An arginine on one of the target's strands is the most distinctive residue of this site, offering a positive charge, hydrogen-bonding groups and a long stem to lean against. Beside it lie a partly hydrophobic helix and a loop rich in proline and histidine. The target is a DUF4158 domain-containing protein, possibly just one domain of it, and the binder is an 88-residue minibinder.

Target sequence: MRRTPTISPLKPDQRSFLRRLNQVDGEYLMATGLRDKLAACALVQIGYARRHPVFPHHFVIAAAGEYYLDRIMRAD

Starting binder: MSFNEKIQIKDSKLMLKHMEKAEGKSPEGVREILSRLAKKINRRFDREIEKREAAGASEEEIRLLRVRRRGLLAMVRDVKEDFLKEAD

Backbone model:
């Protein structure tokens, strides 16, 4: 049996920040507290978000992060 | 994967590792762990800059690396402040 590797679920803080990045639709969002900064670093490390090259606390969703949210949030 | 994306992934991995170690630590433990992170960031960027210069990298490539280092060190400082506020 060939099975797509199970997507490891994001931690609640990580998923919440990723949703917020998705809601701003390609704009940068500032990580303002410790939980958001931890989540953002984790999301960048796995490729779901990218850090702004100049403003170190600003992040934007990457295509892989959009795809992840589409997969886990869809009924179909 | 682009040059910028590779650097971001490595930087975020290093940041996350140390931030996770600092969770739940005393103020002195937080300061020690994040001081080590800052030193590792500087050492990693020193090595990367040296490697890129030896490979003939442009001054602009080197400047970009320095800008990224500066930004990461600022983030370390701000993360430290966040941890210390939580301990309060």
């Amino acid at each position: 049996m060939r099975r797509t590797p199970t997507i490891s679920p994001l931690k609640p803080d990580q998923r919440s920040f990723l949703r917020r990045l998705n809601q701003v639709d390609g704009e940068y969002l500032m990580a303002t507290g410790l939980r958001d900064k931890l989540a953002a670093c984790a999301l960048v490390q796995i490729g779901y978000a990218r850090r702004h090259p100049v403003f170190p606390h600003h992040f934007v969703i990457a295509a892989a992060g959009e795809y992840y949210l589409d997969r886990i949030m869809r009924a179909d | 994967m682009s040059f910028n994306e590779k650097i971001q992934i490595k930087d975020s991995k290093l940041m996350l590792k140390h931030m996770e170690k600092a969770e739940g630590k005393s103020p002195e433990g937080v300061r020690e762990i994040l001081s080590r992170l800052a030193k590792k960031i500087n050492r990693r960027f020193d090595r990367e800059i040296e490697k890129r210069e030896a490979a003939g990298a442009s001054e602009e490539e080197i400047r970009l690396l320095r800008v990224r280092r500066r930004g990461l060190l600022a983030m370390v400082r701000d993360v430290k402040e966040d941890f210390l506020k939580e301990a309060d």

Every structure and outcome here is predicted by computation, and none has been measured.

The binder engages through its first and third helices. From the first, Gln8 and Ser12 hydrogen-bond to the target's Arg51, while Leu16 and Met19 rest against the target helix. From the third, Met75 and Asp78 meet the target's His57, Asp82 pairs with its Lys37, and Phe83 covers its Leu34. Each round changes the parent, meaning the best binder so far, and is compared with it.

## Round 1: position 8

Gln8 to Ser makes the binder less likely to bind, by the model. Glutamine lies along the target's Arg51 and hydrogen-bonds to its backbone, whereas serine only grazes Arg51 and Val44. Serine is polar too, but probably too short for that bond. A new contact between binder Glu5 and target Arg50 does not compensate, and Gln8 stays.

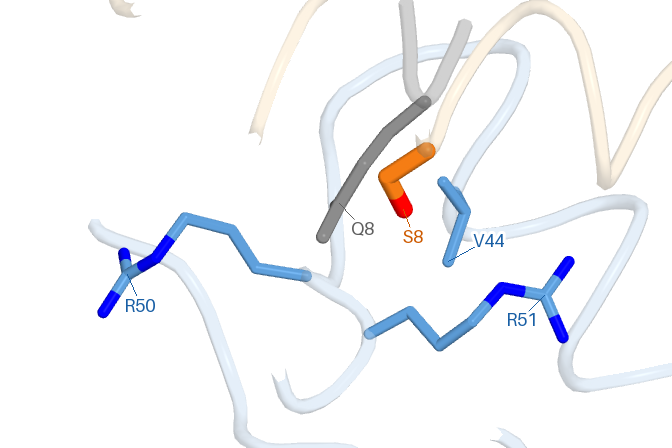
Gln8 to Ser near target Val44, Arg50 and Arg51, with the old side chain gray, the new one orange and target residues blue. Dashes in these pictures mark polar contacts in a single prediction; the discussion ignores those that don't recur across predictions.

## Round 2: position 16

Leu16 to Ala is a predicted loss. In the parent, this first-helix leucine sits against the target's Ala42, and the variant cannot be placed reliably. Because Ala42 is so small, the binder plausibly has to supply the bulk that closes the gap. Leu16 is retained.

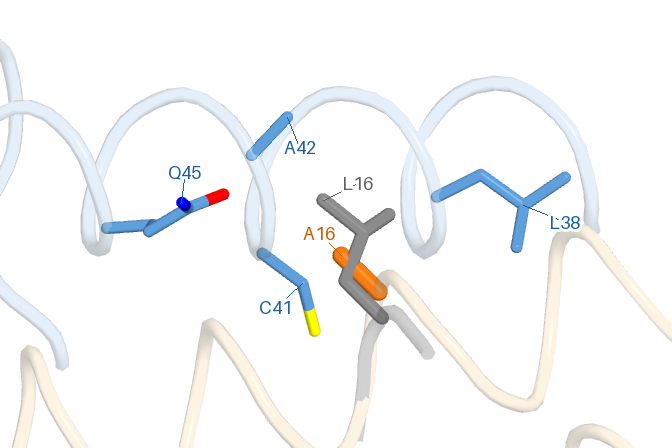
Leu16 to Ala beside target Leu38, Cys41, Ala42 and Gln45.

## Round 3: positions 19 and 20

With Met19 to Lys and Glu20 to Gln, predicted binding is much weaker. The parent's methionine lies across target Lys37 and Leu38, while Glu20 just brushes Leu38. No trustworthy complex emerges. A new positive charge near Lys37 could be responsible, but the substitutions are not tested separately. Both are dropped.

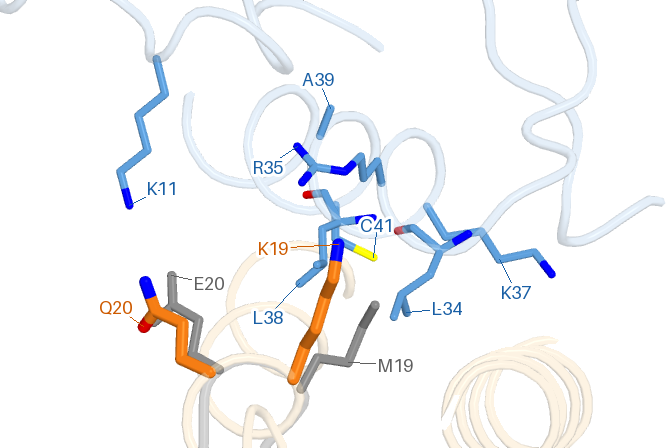
Met19 to Lys and Glu20 to Gln, overlaid on the parent's pose near target Lys37 and Leu38.

## Round 4: positions 20 and 83

Glu20 to Val with Phe83 to Leu brings a large predicted loss. Before the change, Glu20 skims target Leu38 and Phe83 rests on target Leu34; afterwards, the binder's placement is uncertain. Valine suits a helix less well than glutamate, but the contacts do not explain so large a loss. The parent stands.

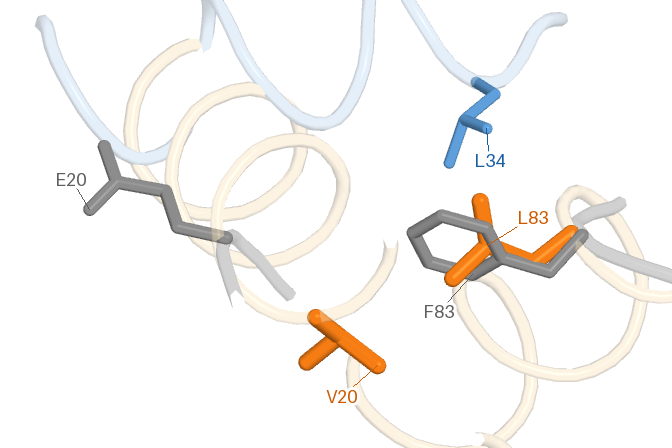
Glu20 to Val and Phe83 to Leu, overlaid on the parent's pose with target Leu34.

## Round 5: positions 9, 12 and 83

Together, Ile9 to Arg, Ser12 to Gly and Phe83 to Leu leave predicted binding about the same. Ile9 only skirts target Val44 and Gln45, whereas arginine reaches Gly47. Glycine gives up serine's bond to target Arg51 and its close fit against Cys41, Val44 and Gln45. Leucine still covers target Leu34. Gains and losses may cancel, and none of these substitutions is adopted here.

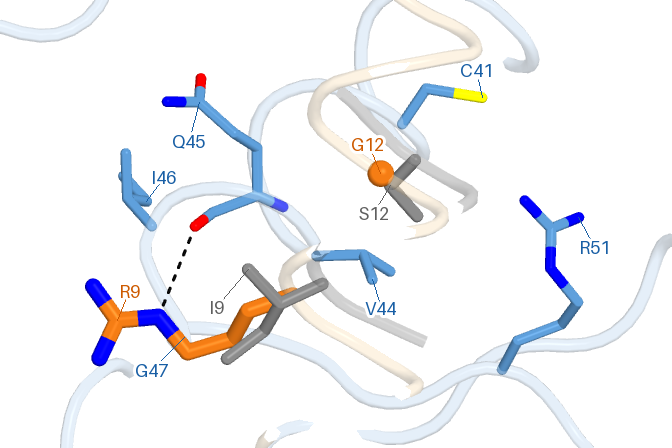
Ser12 to Gly and Ile9 to Arg beside target Cys41, Val44, Gln45, Gly47 and Arg51.

## Round 6: positions 8, 72 and 78

Gln8 to Lys, Leu72 to Phe and Asp78 to Leu are jointly predicted to be very harmful. In the parent, Gln8 bonds to the backbone of target Arg51, Leu72 lightly touches that residue, and Asp78 bonds to target His57. The variant has no dependable pose. Lysine may be repelled by Arg51, and a leucine side chain cannot hydrogen-bond, but the blame cannot be assigned. All are discarded.

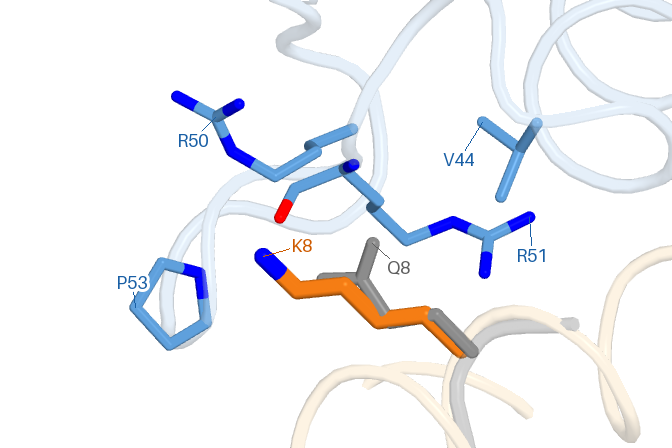
Gln8 to Lys, overlaid on the parent's pose near target Val44, Arg50, Arg51 and Pro53.

## Round 7: positions 9 and 12

Ile9 to Arg with Ser12 to Ala yields a predicted gain. Arginine turns a marginal contact into a hydrogen bond with the backbone of target Gln45. Alanine loses serine's bond to target Arg51 but, unlike glycine in round 5, stays snug against Cys41, Val44 and Gln45. A small, helix-favoring side chain seems sufficient there. The pair shares the credit and enters the parent.

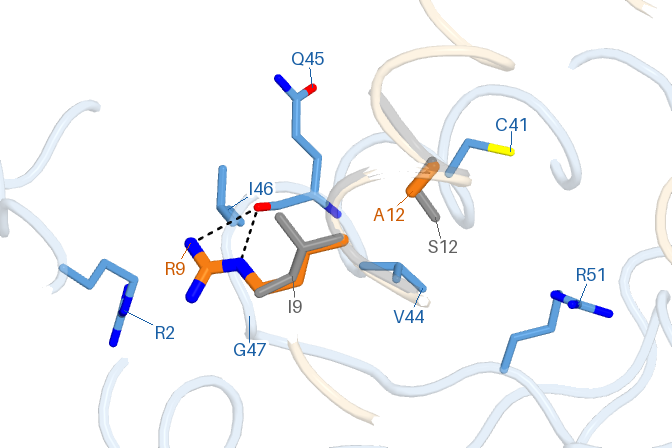
Ser12 to Ala and Ile9 to Arg beside target Cys41, Val44, Gln45 and Arg51.

## Round 8: positions 16 and 83

Leu16 to Asp with Phe83 to Leu leaves the binder far less likely to bind, by the model. The parent's Leu16 now covers target Cys41 as well as Ala42, and Phe83 meets Leu34. The variant finds no convincing arrangement. Burying a short, charged side chain on a nonpolar patch is the likelier problem, consistent with round 2. Neither substitution is kept.

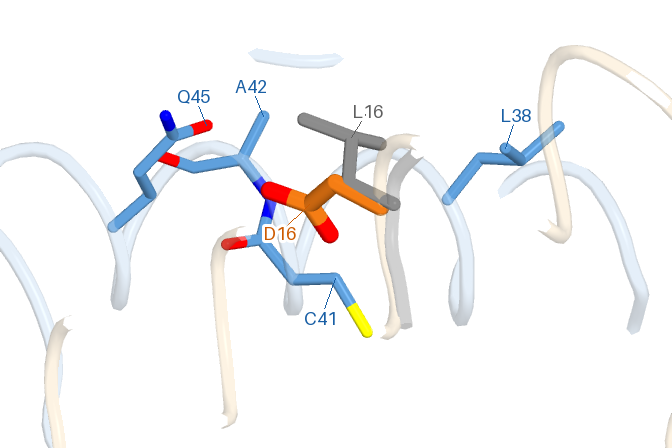
Leu16 to Asp, overlaid on the parent's pose near target Leu38, Cys41, Ala42 and Gln45.

## Round 9: positions 79 and 82

Predicted binding falls steeply with Val79 to Ile and Asp82 to Trp. In the parent, Val79 lightly touches target Leu34 and Lys37, while Asp82 leans on Leu34 and forms a salt bridge with Lys37. The variant's pose is unreliable. Tryptophan cannot supply that charge pair, and either larger side chain might crowd the site. The parent is unchanged.

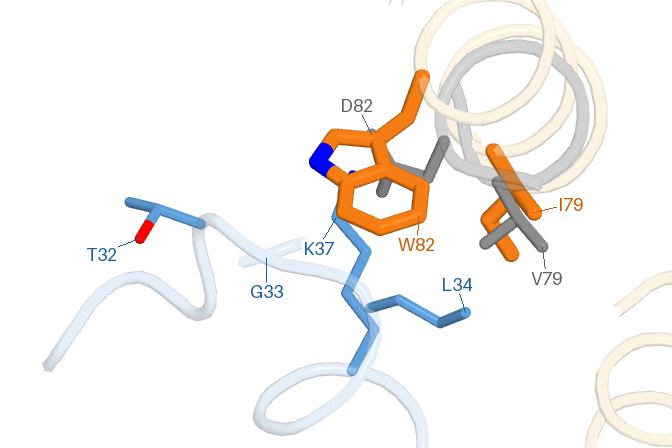
Asp82 to Trp and Val79 to Ile near target Gly33, Leu34 and Lys37.

## Round 10: positions 72 and 82

Leu72 to Ile with Asp82 to Leu is predicted to be harmful. Isoleucine sits more firmly against target Arg51, and Leu82 contacts target Gly33, Leu34 and Lys37, but the salt bridge is gone. As in round 9, the acid may matter more than added nonpolar surface, although neither round isolates it. Both are set aside.

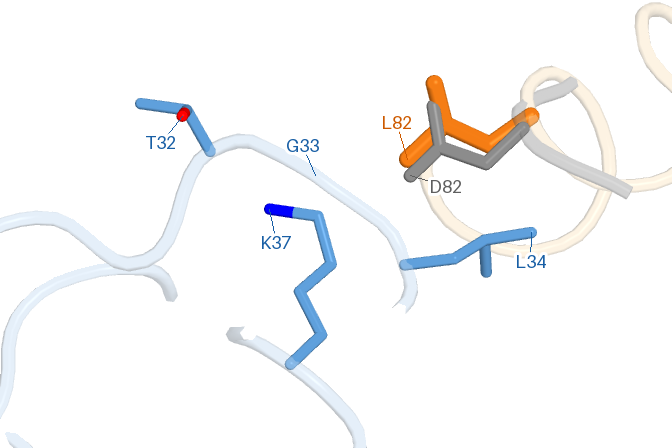
Asp82 to Leu beside target Gly33, Leu34 and Lys37.

## Round 11: position 83

Phe83 to Leu, on its own, is predicted to be helpful. Both side chains rest on target Leu34, so the smaller one may simply let the binder settle differently. Binder Glu23 gains a salt bridge with target Arg35 and Val79 closes on Lys37, while Leu16 leaves Cys41 and Met19 leaves Lys37. Leu83 joins the parent. In hindsight, its companions probably drive the losses in rounds 4 and 8.

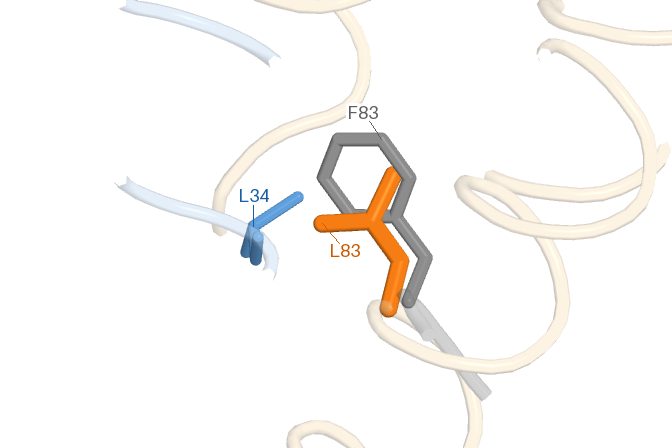
Phe83 to Leu against target Leu34.

## Round 12: positions 8 and 9

Gln8 to Ala with Arg9 to Tyr gives much weaker predicted binding. Alanine loses the bond to target Arg51 and merely brushes Val44. Tyrosine lies against target Gln45 but lacks arginine's bond to that backbone and its reach to Ile46 and Gly47. Losing both backbone anchors plausibly explains the drop, so Gln8 and Arg9 remain.

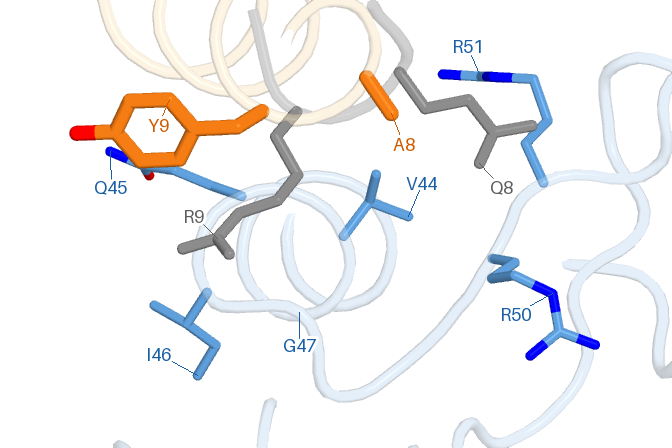
Arg9 to Tyr and Gln8 to Ala near target Val44, Gln45, Ile46, Gly47 and Arg51.

## Round 13: positions 68, 75 and 85

With Arg68 to His, Met75 to Glu and Lys85 to Arg, the binder is more likely to bind, by the model. Arg68 has no lasting contact, but histidine nestles against target Arg51 and Pro53 and bonds to the Pro53 backbone. Position 75 leaves target Lys37 and Phe59 for Arg51 and Pro56, forming a salt bridge with Arg51 and a bond to the His57 backbone. Neither residue at 85 steadily touches the target. The new grip on the loop and Arg51 probably accounts for the gain, and all three are carried forward.

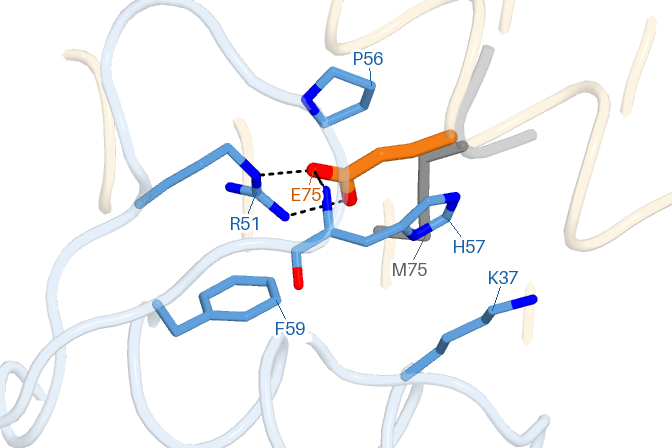
Met75 to Glu among target Lys37, Arg51, Pro56, His57 and Phe59.

## Round 14: positions 71 and 75

Gly71 to Ala with Glu75 to Phe is predicted to be roughly neutral. Alanine firms up a faint contact with target Pro56. Phenylalanine forfeits glutamate's polar bonds but keeps its neighbors and spreads onto target Lys37, Cys41 and Phe59. Broader packing may offset the lost charge pair. The parent keeps Gly71 and Glu75.

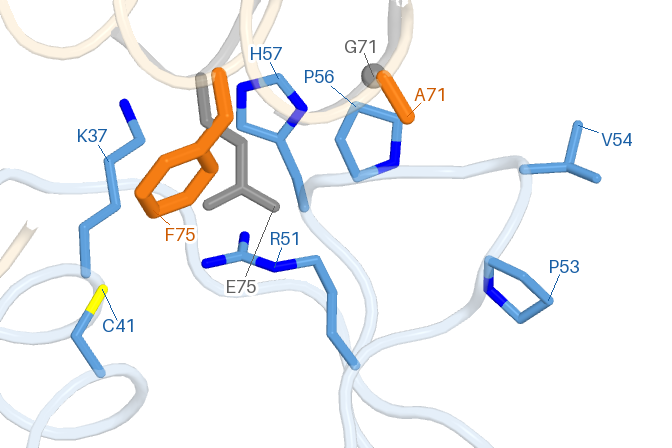
Glu75 to Phe and Gly71 to Ala near target Lys37, Cys41, Arg51, Pro56 and His57.

## Round 15: position 75

Glu75 to Thr causes a large predicted loss. Threonine hydrogen-bonds to target Arg51 and touches His57, but loses the salt bridge, the backbone bond and the Pro56 contact. Binder His68 also loses its bond to target Pro53. This short, branched side chain apparently offers neither glutamate's charge nor the reach of methionine or phenylalanine. Glu75 stays.

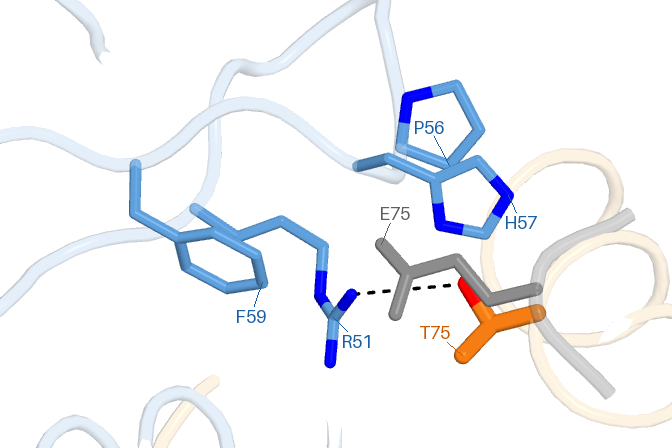
Glu75 to Thr near target Arg51, Pro56, His57 and Phe59.

## Round 16: positions 72 and 75

Leu72 to Val with Glu75 to Phe makes little difference to predicted binding. Valine loosens the contact that Leu72 now makes with target Arg51, while phenylalanine covers the same broad patch as in round 14. This again suggests that aromatic packing can stand in for glutamate's bonds. The parent is retained.

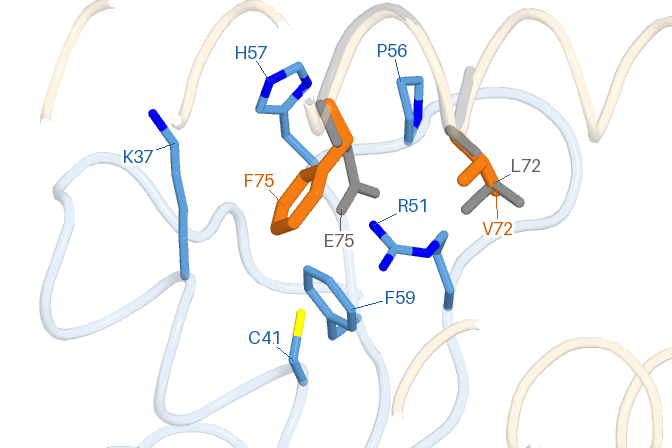
Glu75 to Phe and Leu72 to Val near target Lys37, Cys41, Arg51, Pro56, His57 and Phe59.

## What the target wants

The best design is the one from round 13, combining Ile9 to Arg, Ser12 to Ala, Arg68 to His, Met75 to Glu, Phe83 to Leu and Lys85 to Arg. Its predicted binding is much stronger than the starting binder's, and its interface is modelled with confidence.

Final binder: MSFNEKIQRKDAKLMLKHMEKAEGKSPEGVREILSRLAKKINRRFDREIEKREAAGASEEEIRLLRVHRRGLLAEVRDVKEDLLREAD

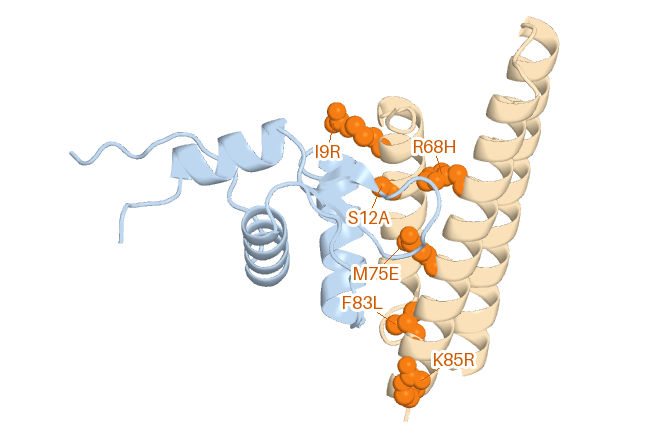
The final complex, with the target pale blue, the binder pale orange and the side chains that differ from the start as orange spheres.

On the binder's first helix, the predictions favor long polar side chains that reach the target's backbone: Gln8 to Arg51 and Arg9 to Gln45. They favor a small residue at 12 and hydrophobic bulk at 16 and probably 19, against the target helix.

On the third helix, they favor His68 at the target's loop and, at 75, a glutamate that pairs with target Arg51, with phenylalanine a possible alternative. Asp78 and Asp82 appear worth keeping for target His57 and Lys37, and leucine is preferred to phenylalanine at 83, against target Leu34.

The clearest things to avoid are short side chains at binder positions 8, 16 and 75. Less certainly, since those substitutions come in groups, the predictions disfavor a charge at 16, lysine at 8 or 19, and hydrophobic replacements for the acids at 78 and 82.